The target is the molybdopterin synthase sulfur carrier subunit from Verrucomicrobiae, a small protein that delivers sulfur during molybdenum cofactor synthesis.

Target sequence: MPVIIRIPSSLRNLADARDNFLTEASTVGEALDCLLKDCPDLKPHLEDERGNLPPFINVFLNEEDIRFLDGKASQCQQGDEISIVAAIAGG

Starting binder, a 92-residue minibinder: PPPSVELSLFKNEEGERVIVLVNRAAGVKFSIEFVSDGLSLKMIRTHLISTFDHLIEEARKKGVPEKDLEEGRRIFEKELEEFMKKLEAESQ

This is the structural model for those sequences.
Amino acid sequence: MPVIIRIPSSLRNLADARDNFLTEASTVGEALDCLLKDCPDLKPHLEDERGNLPPFINVFLNEEDIRFLDGKASQCQQGDEISIVAAIAGG
Amino acid sequence: PPPSVELSLFKNEEGERVIVLVNRAAGVKFSIEFVSDGLSLKMIRTHLISTFDHLIEEARKKGVPEKDLEEGRRIFEKELEEFMKKLEAESQ
Repeated sequence: MPVIIRIPSSLRNLADARDNFLTEASTVGEALDCLLKDCPDLKPHLEDERGNLPPFINVFLNEEDIRFLDGKASQCQQGDEISIVAAIAGG
Repeated sequence: PPPSVELSLFKNEEGERVIVLVNRAAGVKFSIEFVSDGLSLKMIRTHLISTFDHLIEEARKKGVPEKDLEEGRRIFEKELEEFMKKLEAESQ
């Protein structure tokens, strides 16, 4: 079973209206790179100029924020779920 | 009077559960929202804290005194705990 990336509702239209993206990857960063290769329009929403996650975006490996793990180097296995959570600022 | 930090849950037109944070504390007015469907309570808490931390840093850059930032965080933490308890109770 592959690694599952859950795409936030607000960005679903840039991922062919998919809720999930499935890929083979050993790290969170590798998995995200696969997603961005498949859906390049997502890139400015998920990476800042320095390649880091922008404000109001969090990435979880299962239920753990990757900031408290090894960041994009965090190891992942088949069946793991990478959740992208995106907030919309109103003002 | 309404609290200077408000957390609420509603359903959007698509039936998704949405969490809204409205902040008027620390001299900074903002709101944010995100879809909470499929997120654990731990993920929700983490995302809200991360979002508020970012907004506090923006307020610091605008020159808001540290004393006001500290009070704003205290208010946020109180409202967050109350909100998370409500979410936990509703999930049982």

The site combines the target's C-terminal stretch, Val85 to Gly91, with a neighbouring surface that includes Phe56, Asn58, Phe60 and the acidic loop Glu63 to Asp65. The binder's third strand pairs with the C-terminal stretch, while its first helix covers the neighbouring surface. All structures here are computed, and every change in binding is a prediction, not a measurement. Each variant is compared with the template, the best design up to that point.

The first replacement is E33T, in the third strand, where the binder's Glu33 hydrogen-bonds backbone to backbone with the target's Ile88. This variant is predicted to match the template in binding. Thr33 keeps the pairing, which needs no particular side chain, although the binder's Val35 loses contact with the target's Ser9. The template is unchanged.

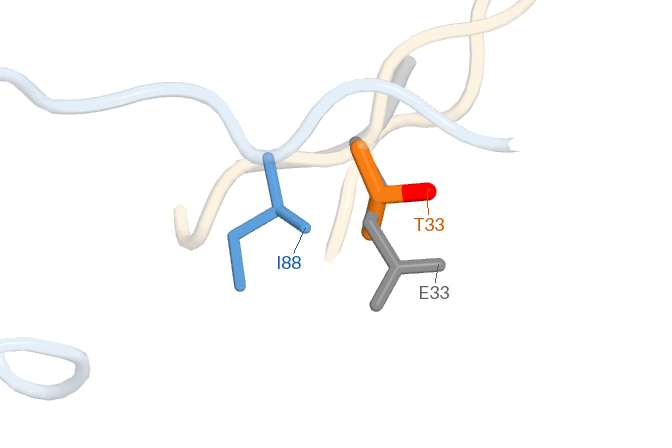
E33T beside the target's Ile88, with the old side chain in gray, the new one in orange and target residues in blue. Each close-up shows one of several predicted models, with close polar atoms joined by dashes; the discussion ignores those that don't recur across predictions.

S50A removes a hydroxyl from the first helix, where the binder's Ser50 hydrogen-bonds to the target's Asn58. The variant comes out at parity in predicted affinity. Ala50 only grazes the target's Asn58 and Arg67, but the binder's His47 now rests against Asn58, perhaps offsetting the missing bond. The replacement is not kept.

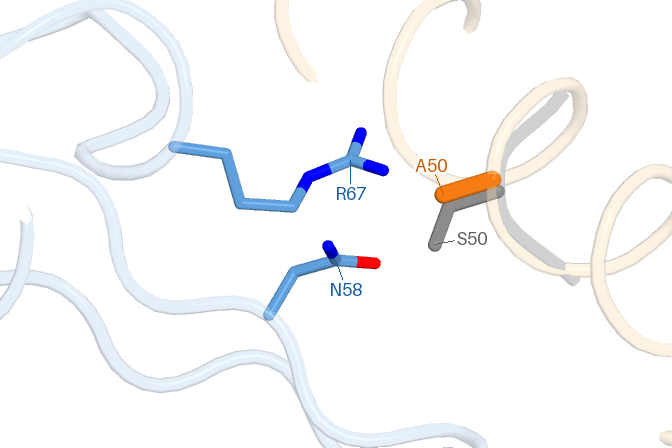
S50A with the target's Asn58 and Arg67.

F30L and E58D come together, in the binder's third strand and first helix respectively. Neither Phe30 nor Glu58 has a lasting contact with the target. With both replacements, predicted binding improves. Leu30 brushes the target's Phe56, Ala89 and Gly90, while the binder's Asp58 makes no consistent contact. Such light touches explain little, and neither replacement can be credited alone. The pair enters the template.

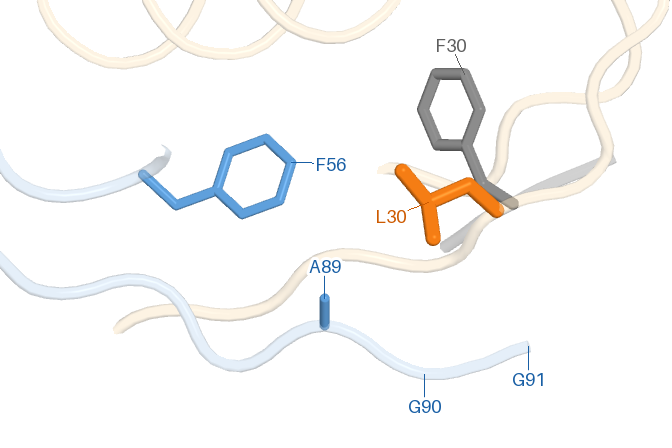
F30L with the target's Phe56, Ala89, Gly90 and Gly91.

E33T is tried on this new template, whose Glu33 still pairs with the backbone of the target's Ile88. Here the computed effect is affinity-enhancing. Thr33 preserves the pairing, and elsewhere the binder's Lys29 settles against the target's Gly91 and the binder's Leu55 against the target's Phe56. Threonine's branched side chain favors strand geometry and may steady this edge, though its earlier neutral result shows that the benefit depends on the surrounding sequence. E33T is carried forward.

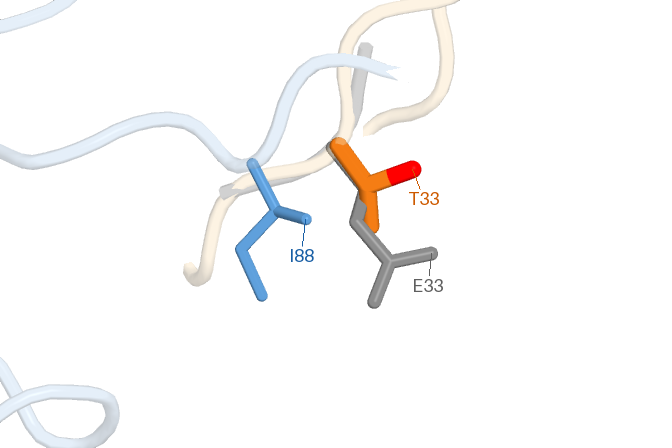
E33T with the target's Ile88.

S50A also returns, again at the serine that hydrogen-bonds to the target's Asn58. Edited this way, the binder is expected to bind less strongly. Ala50 sits only loosely by the target's Asn58 and Arg67, and the binder's Lys29 and Ser40 lose their contacts with the target's Gly91 and Glu63. No new contact from the binder's His47 appears this time, so the lost bond may go uncompensated. Ser50 stays.

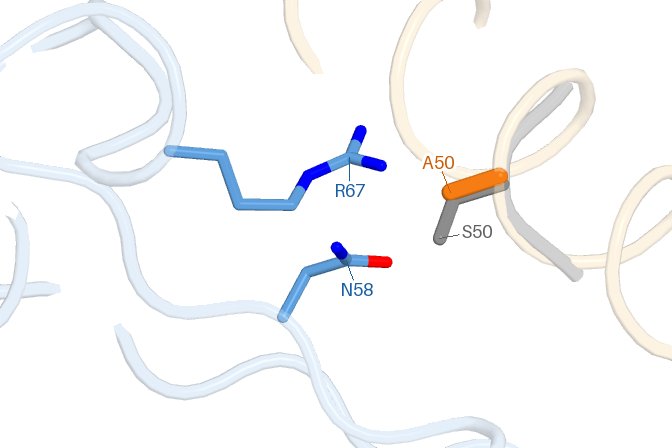
S50A beside the target's Asn58 and Arg67.

F34Y adds a hydroxyl to the binder's Phe34, a third-strand residue lying against the target's Ala87. This variant falls far short of the template in predicted binding. Tyr34 reaches the target's Val85 as well as Ala87, but the binder's Lys29, Ile32 and Ser40 lose their respective contacts with the target's Gly91, Ala87 and Glu63. The hydroxyl probably fits badly among these nonpolar side chains and displaces the binder. Phe34 is retained.

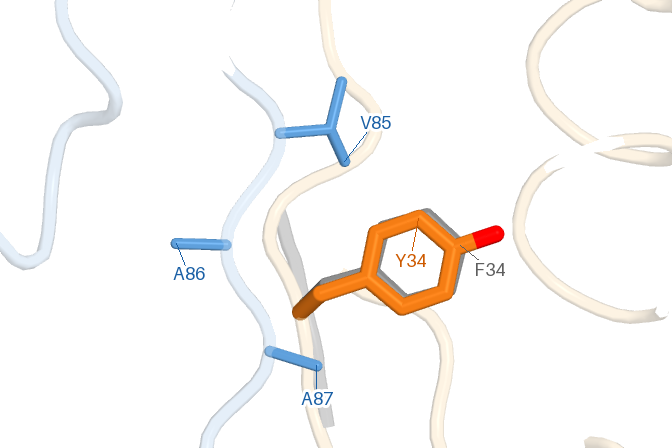
F34Y with the target's Val85, Ala86 and Ala87.

T51N alters the first helix where the binder's Thr51 leans on the target's Phe56. Predicted affinity is about level. Asn51 still meets that ring, and the binder's Leu30 gains contact with the target's Ala89 and Gly90. Meanwhile the binder's Lys29, Ile32 and Leu55 slip away from the target's Gly91, Ala87 and Phe56, respectively. The gains and losses seem to cancel, and the template keeps Thr51.

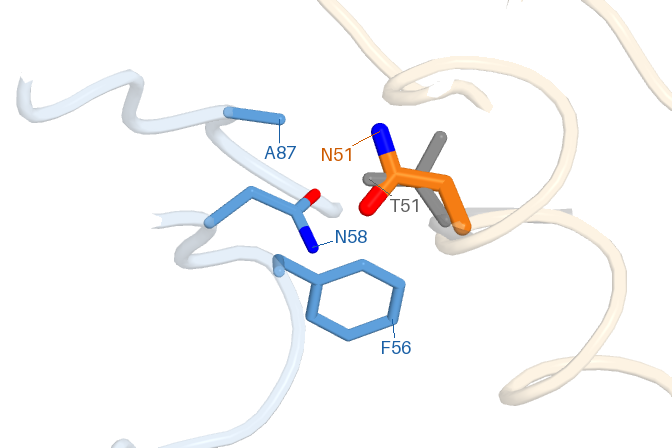
T51N with the target's Phe56, Asn58 and Ala87.

I32A shortens a third-strand side chain; in the template, the binder's Ile32 sits against the target's Phe56 and Ala87. With I32A, modelled binding improves. Ala32 makes only glancing contact with the target's Ala87, Ile88 and Ala89, and the binder's Lys29 leaves the target's Gly91. Contacts alone do not account for the gain. One possibility is that isoleucine crowds the paired strands and a methyl group lets them settle. I32A joins the template.

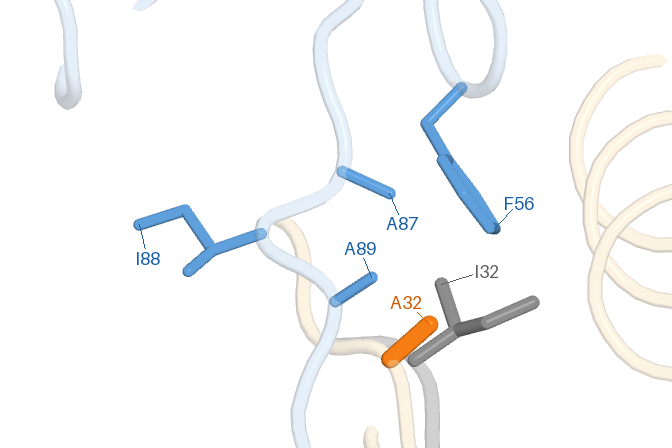
I32A with the target's Phe56, Ala87, Ile88 and Ala89.

K29R and D58A are made together. The binder's Lys29, in the third strand, skims the target's Gly90 and Gly91, and its Asp58, in the first helix, skims the target's Phe56. The pair is predicted to be affinity-neutral. Arg29 lies against the target's Gly91 and hydrogen-bonds to its backbone, while Ala58 has no persistent contact. A bond to a presumably mobile chain end may be worth little, or the two replacements may offset each other. Neither is kept.

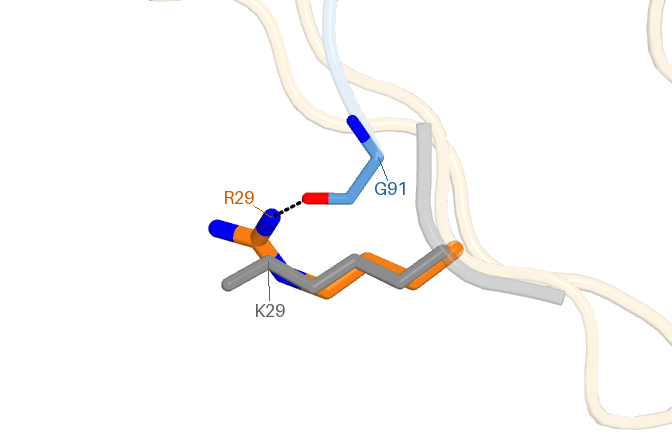
K29R with the target's Gly91.

A32S puts a hydroxyl on the binder's Ala32, which lightly touches the target's Ala87, Ile88 and Ala89. The resulting binder is expected to hold the target less strongly. Ser32 has the same faint contacts, plus a brush with the target's Phe56, and forms no hydrogen bond to the target. The likely cost is a polar group shielded from water without a partner. Ala32 stays.

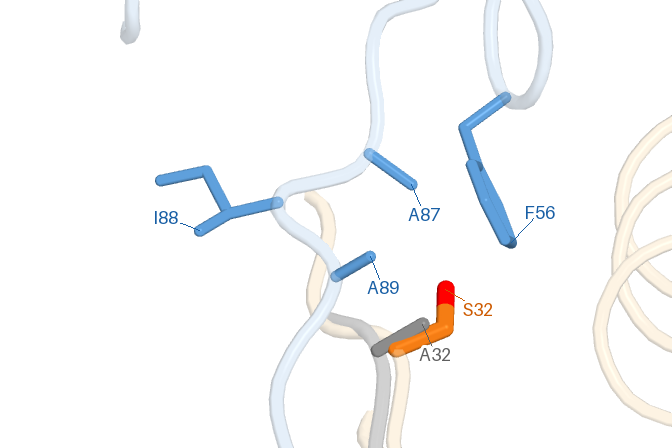
A32S with the target's Phe56, Ala87, Ile88 and Ala89.

A32V gives the same lightly touching alanine a branched, nonpolar side chain. This variant underperforms the template by a large margin in predicted binding. Val32 presses on the target's Ala87 and Ala89, while the binder's Leu55 loses the target's Phe56. Valine and isoleucine both branch next to the backbone and both do worse than alanine, which suggests that bulk here hinders the seating of the rest of the binder. The template again keeps Ala32.

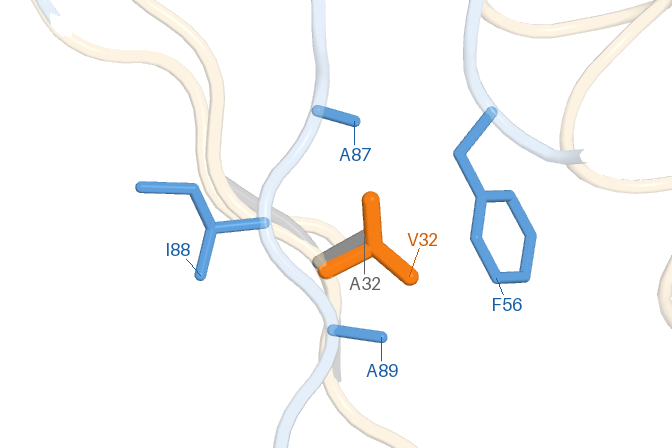
A32V with the target's Phe56, Ala87, Ile88 and Ala89.

L39I lies in the loop before the first helix, where the binder's Leu39 rests on the target's Val85. The prediction is parity in affinity. Ile39 covers the same valine, although the binder's Ser40 loses contact with the target's Glu63. Either hydrophobic shape apparently serves in this loop, and Leu39 remains.

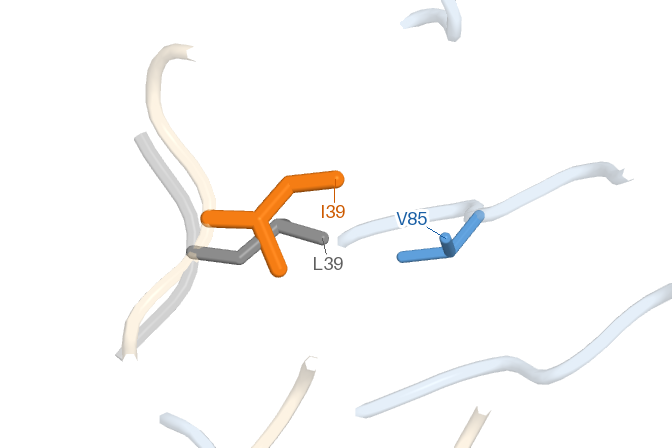
L39I with the target's Val85.

E14N and L39Y change two binder loops at once. Glu14 has no regular contact with the target, and Leu39 lies against the target's Val85. With the pair, predicted binding holds steady. Asn14 likewise makes no regular contact. Tyr39 keeps Val85 and hydrogen-bonds to the backbone of the target's Ile84, and the binder's Phe34 also reaches Val85. However, the salt bridge from the binder's Glu16 to the target's Arg12 disappears, possibly cancelling those gains. Neither replacement is carried forward.

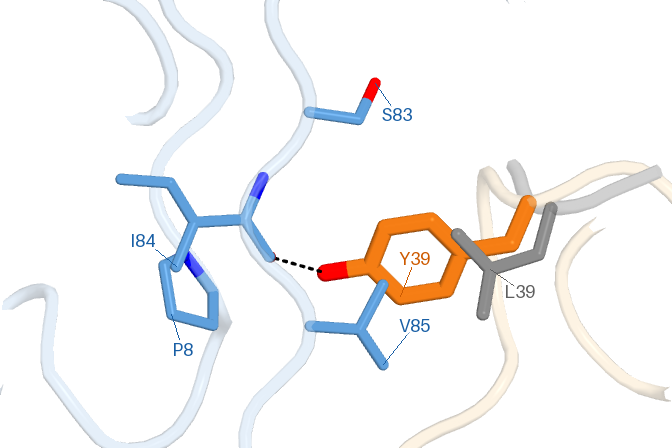
L39Y with the target's Pro8, Ser83, Ile84 and Val85.

T33V exchanges a hydroxyl for a methyl on the binder's Thr33, the backbone partner of the target's Ile88. It is computed to be affinity-neutral. Val33 keeps the pairing and also leans on Ile88, and the binder's Ala32 closes in on the target's Ala89. Since valine shares threonine's branching, strand-favoring shape probably matters more here than the hydroxyl. Thr33 stays in the template.

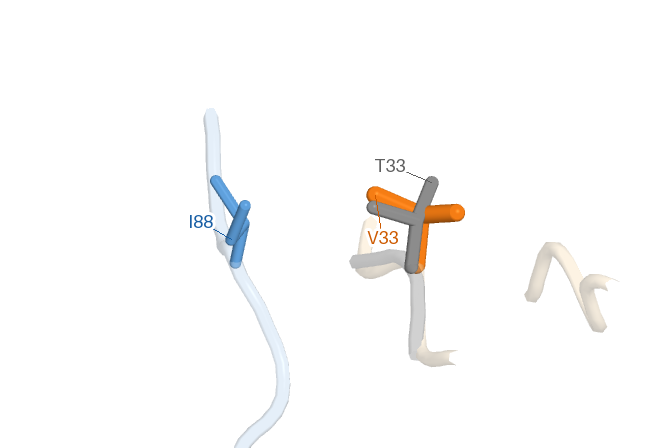
T33V with the target's Ile88.

K42H is in the first helix, where the binder's Lys42 forms a salt bridge with the target's Glu64. So edited, the binder is expected to bind about as strongly. His42 gives up the bridge and only grazes the target's Glu63 and Glu64. The ion pair may contribute little because water competes for both charges. Lys42 is retained.

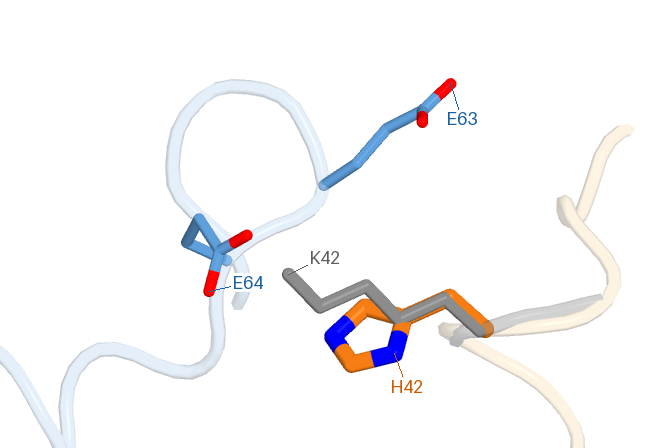
K42H with the target's Glu63 and Glu64.

S31M lengthens the binder's Ser31, a third-strand residue whose backbone hydrogen-bonds to that of the target's Gly90. This variant matches the template in predicted binding. Met31 maintains the bond, and the binder's Ala32 gains contact with the target's Ala89. The position seems to work through its backbone, as the longer side chain adds no contact of its own. S31M is not kept.

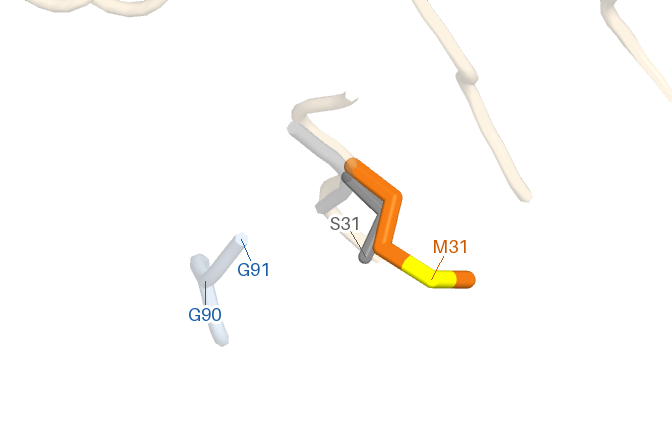
S31M with the target's Gly90 and Gly91.

The best design overall carries F30L, I32A, E33T and E58D. It is predicted to bind far better than the starting binder, with a confidently modelled interface.

Final sequence: PPPSVELSLFKNEEGERVIVLVNRAAGVKLSATFVSDGLSLKMIRTHLISTFDHLIEDARKKGVPEKDLEEGRRIFEKELEEFMKKLEAESQ

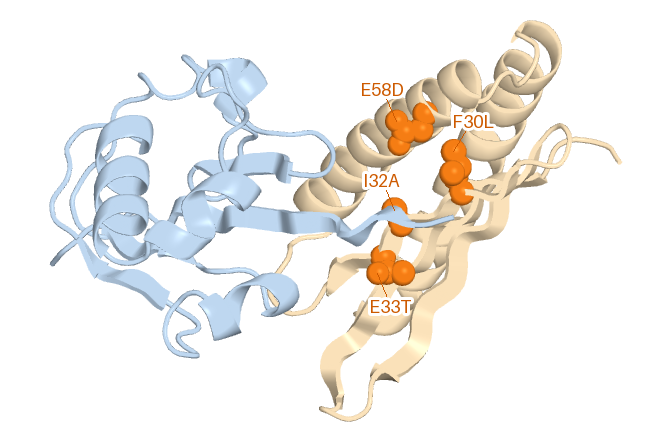
The whole final complex, with the target in pale blue, the binder in pale orange and the side chains that differ from the start as orange spheres.

The predictions favor a binder that pairs closely with the target's C-terminal strand, joining the backbones of binder positions 31 and 33 to the target's Gly90 and Ile88. Position 31 accepts serine or methionine, and position 33 suits a branched residue, threonine or valine. Position 32 does best with small, nonpolar alanine, and position 34 with phenylalanine against the target's Ala87. Position 39 covers the target's Val85 with leucine or isoleucine. Leu30 and Asp58 in the binder are supported only as a pair.

Along the helix, the predictions favor keeping Ser50, which shares the target's Asn58 with the binder's His47. The binder's Thr51, His54 and Leu55 gather around the target's Phe56, its Met43 and Thr46 cover the target's Phe60, and on the second strand its Glu16 engages the target's Ser9 and Arg12. Of these supporting residues only Thr51 is varied, and it tolerates asparagine. The salt bridge from position 42 appears dispensable.

The replacements to avoid are tyrosine at binder position 34, valine, isoleucine or serine at 32, and alanine at 50 in the improved design. Extra contacts do not reliably raise predicted affinity, and both of the large predicted losses come from slightly enlarging a side chain that faces the target's Ala87.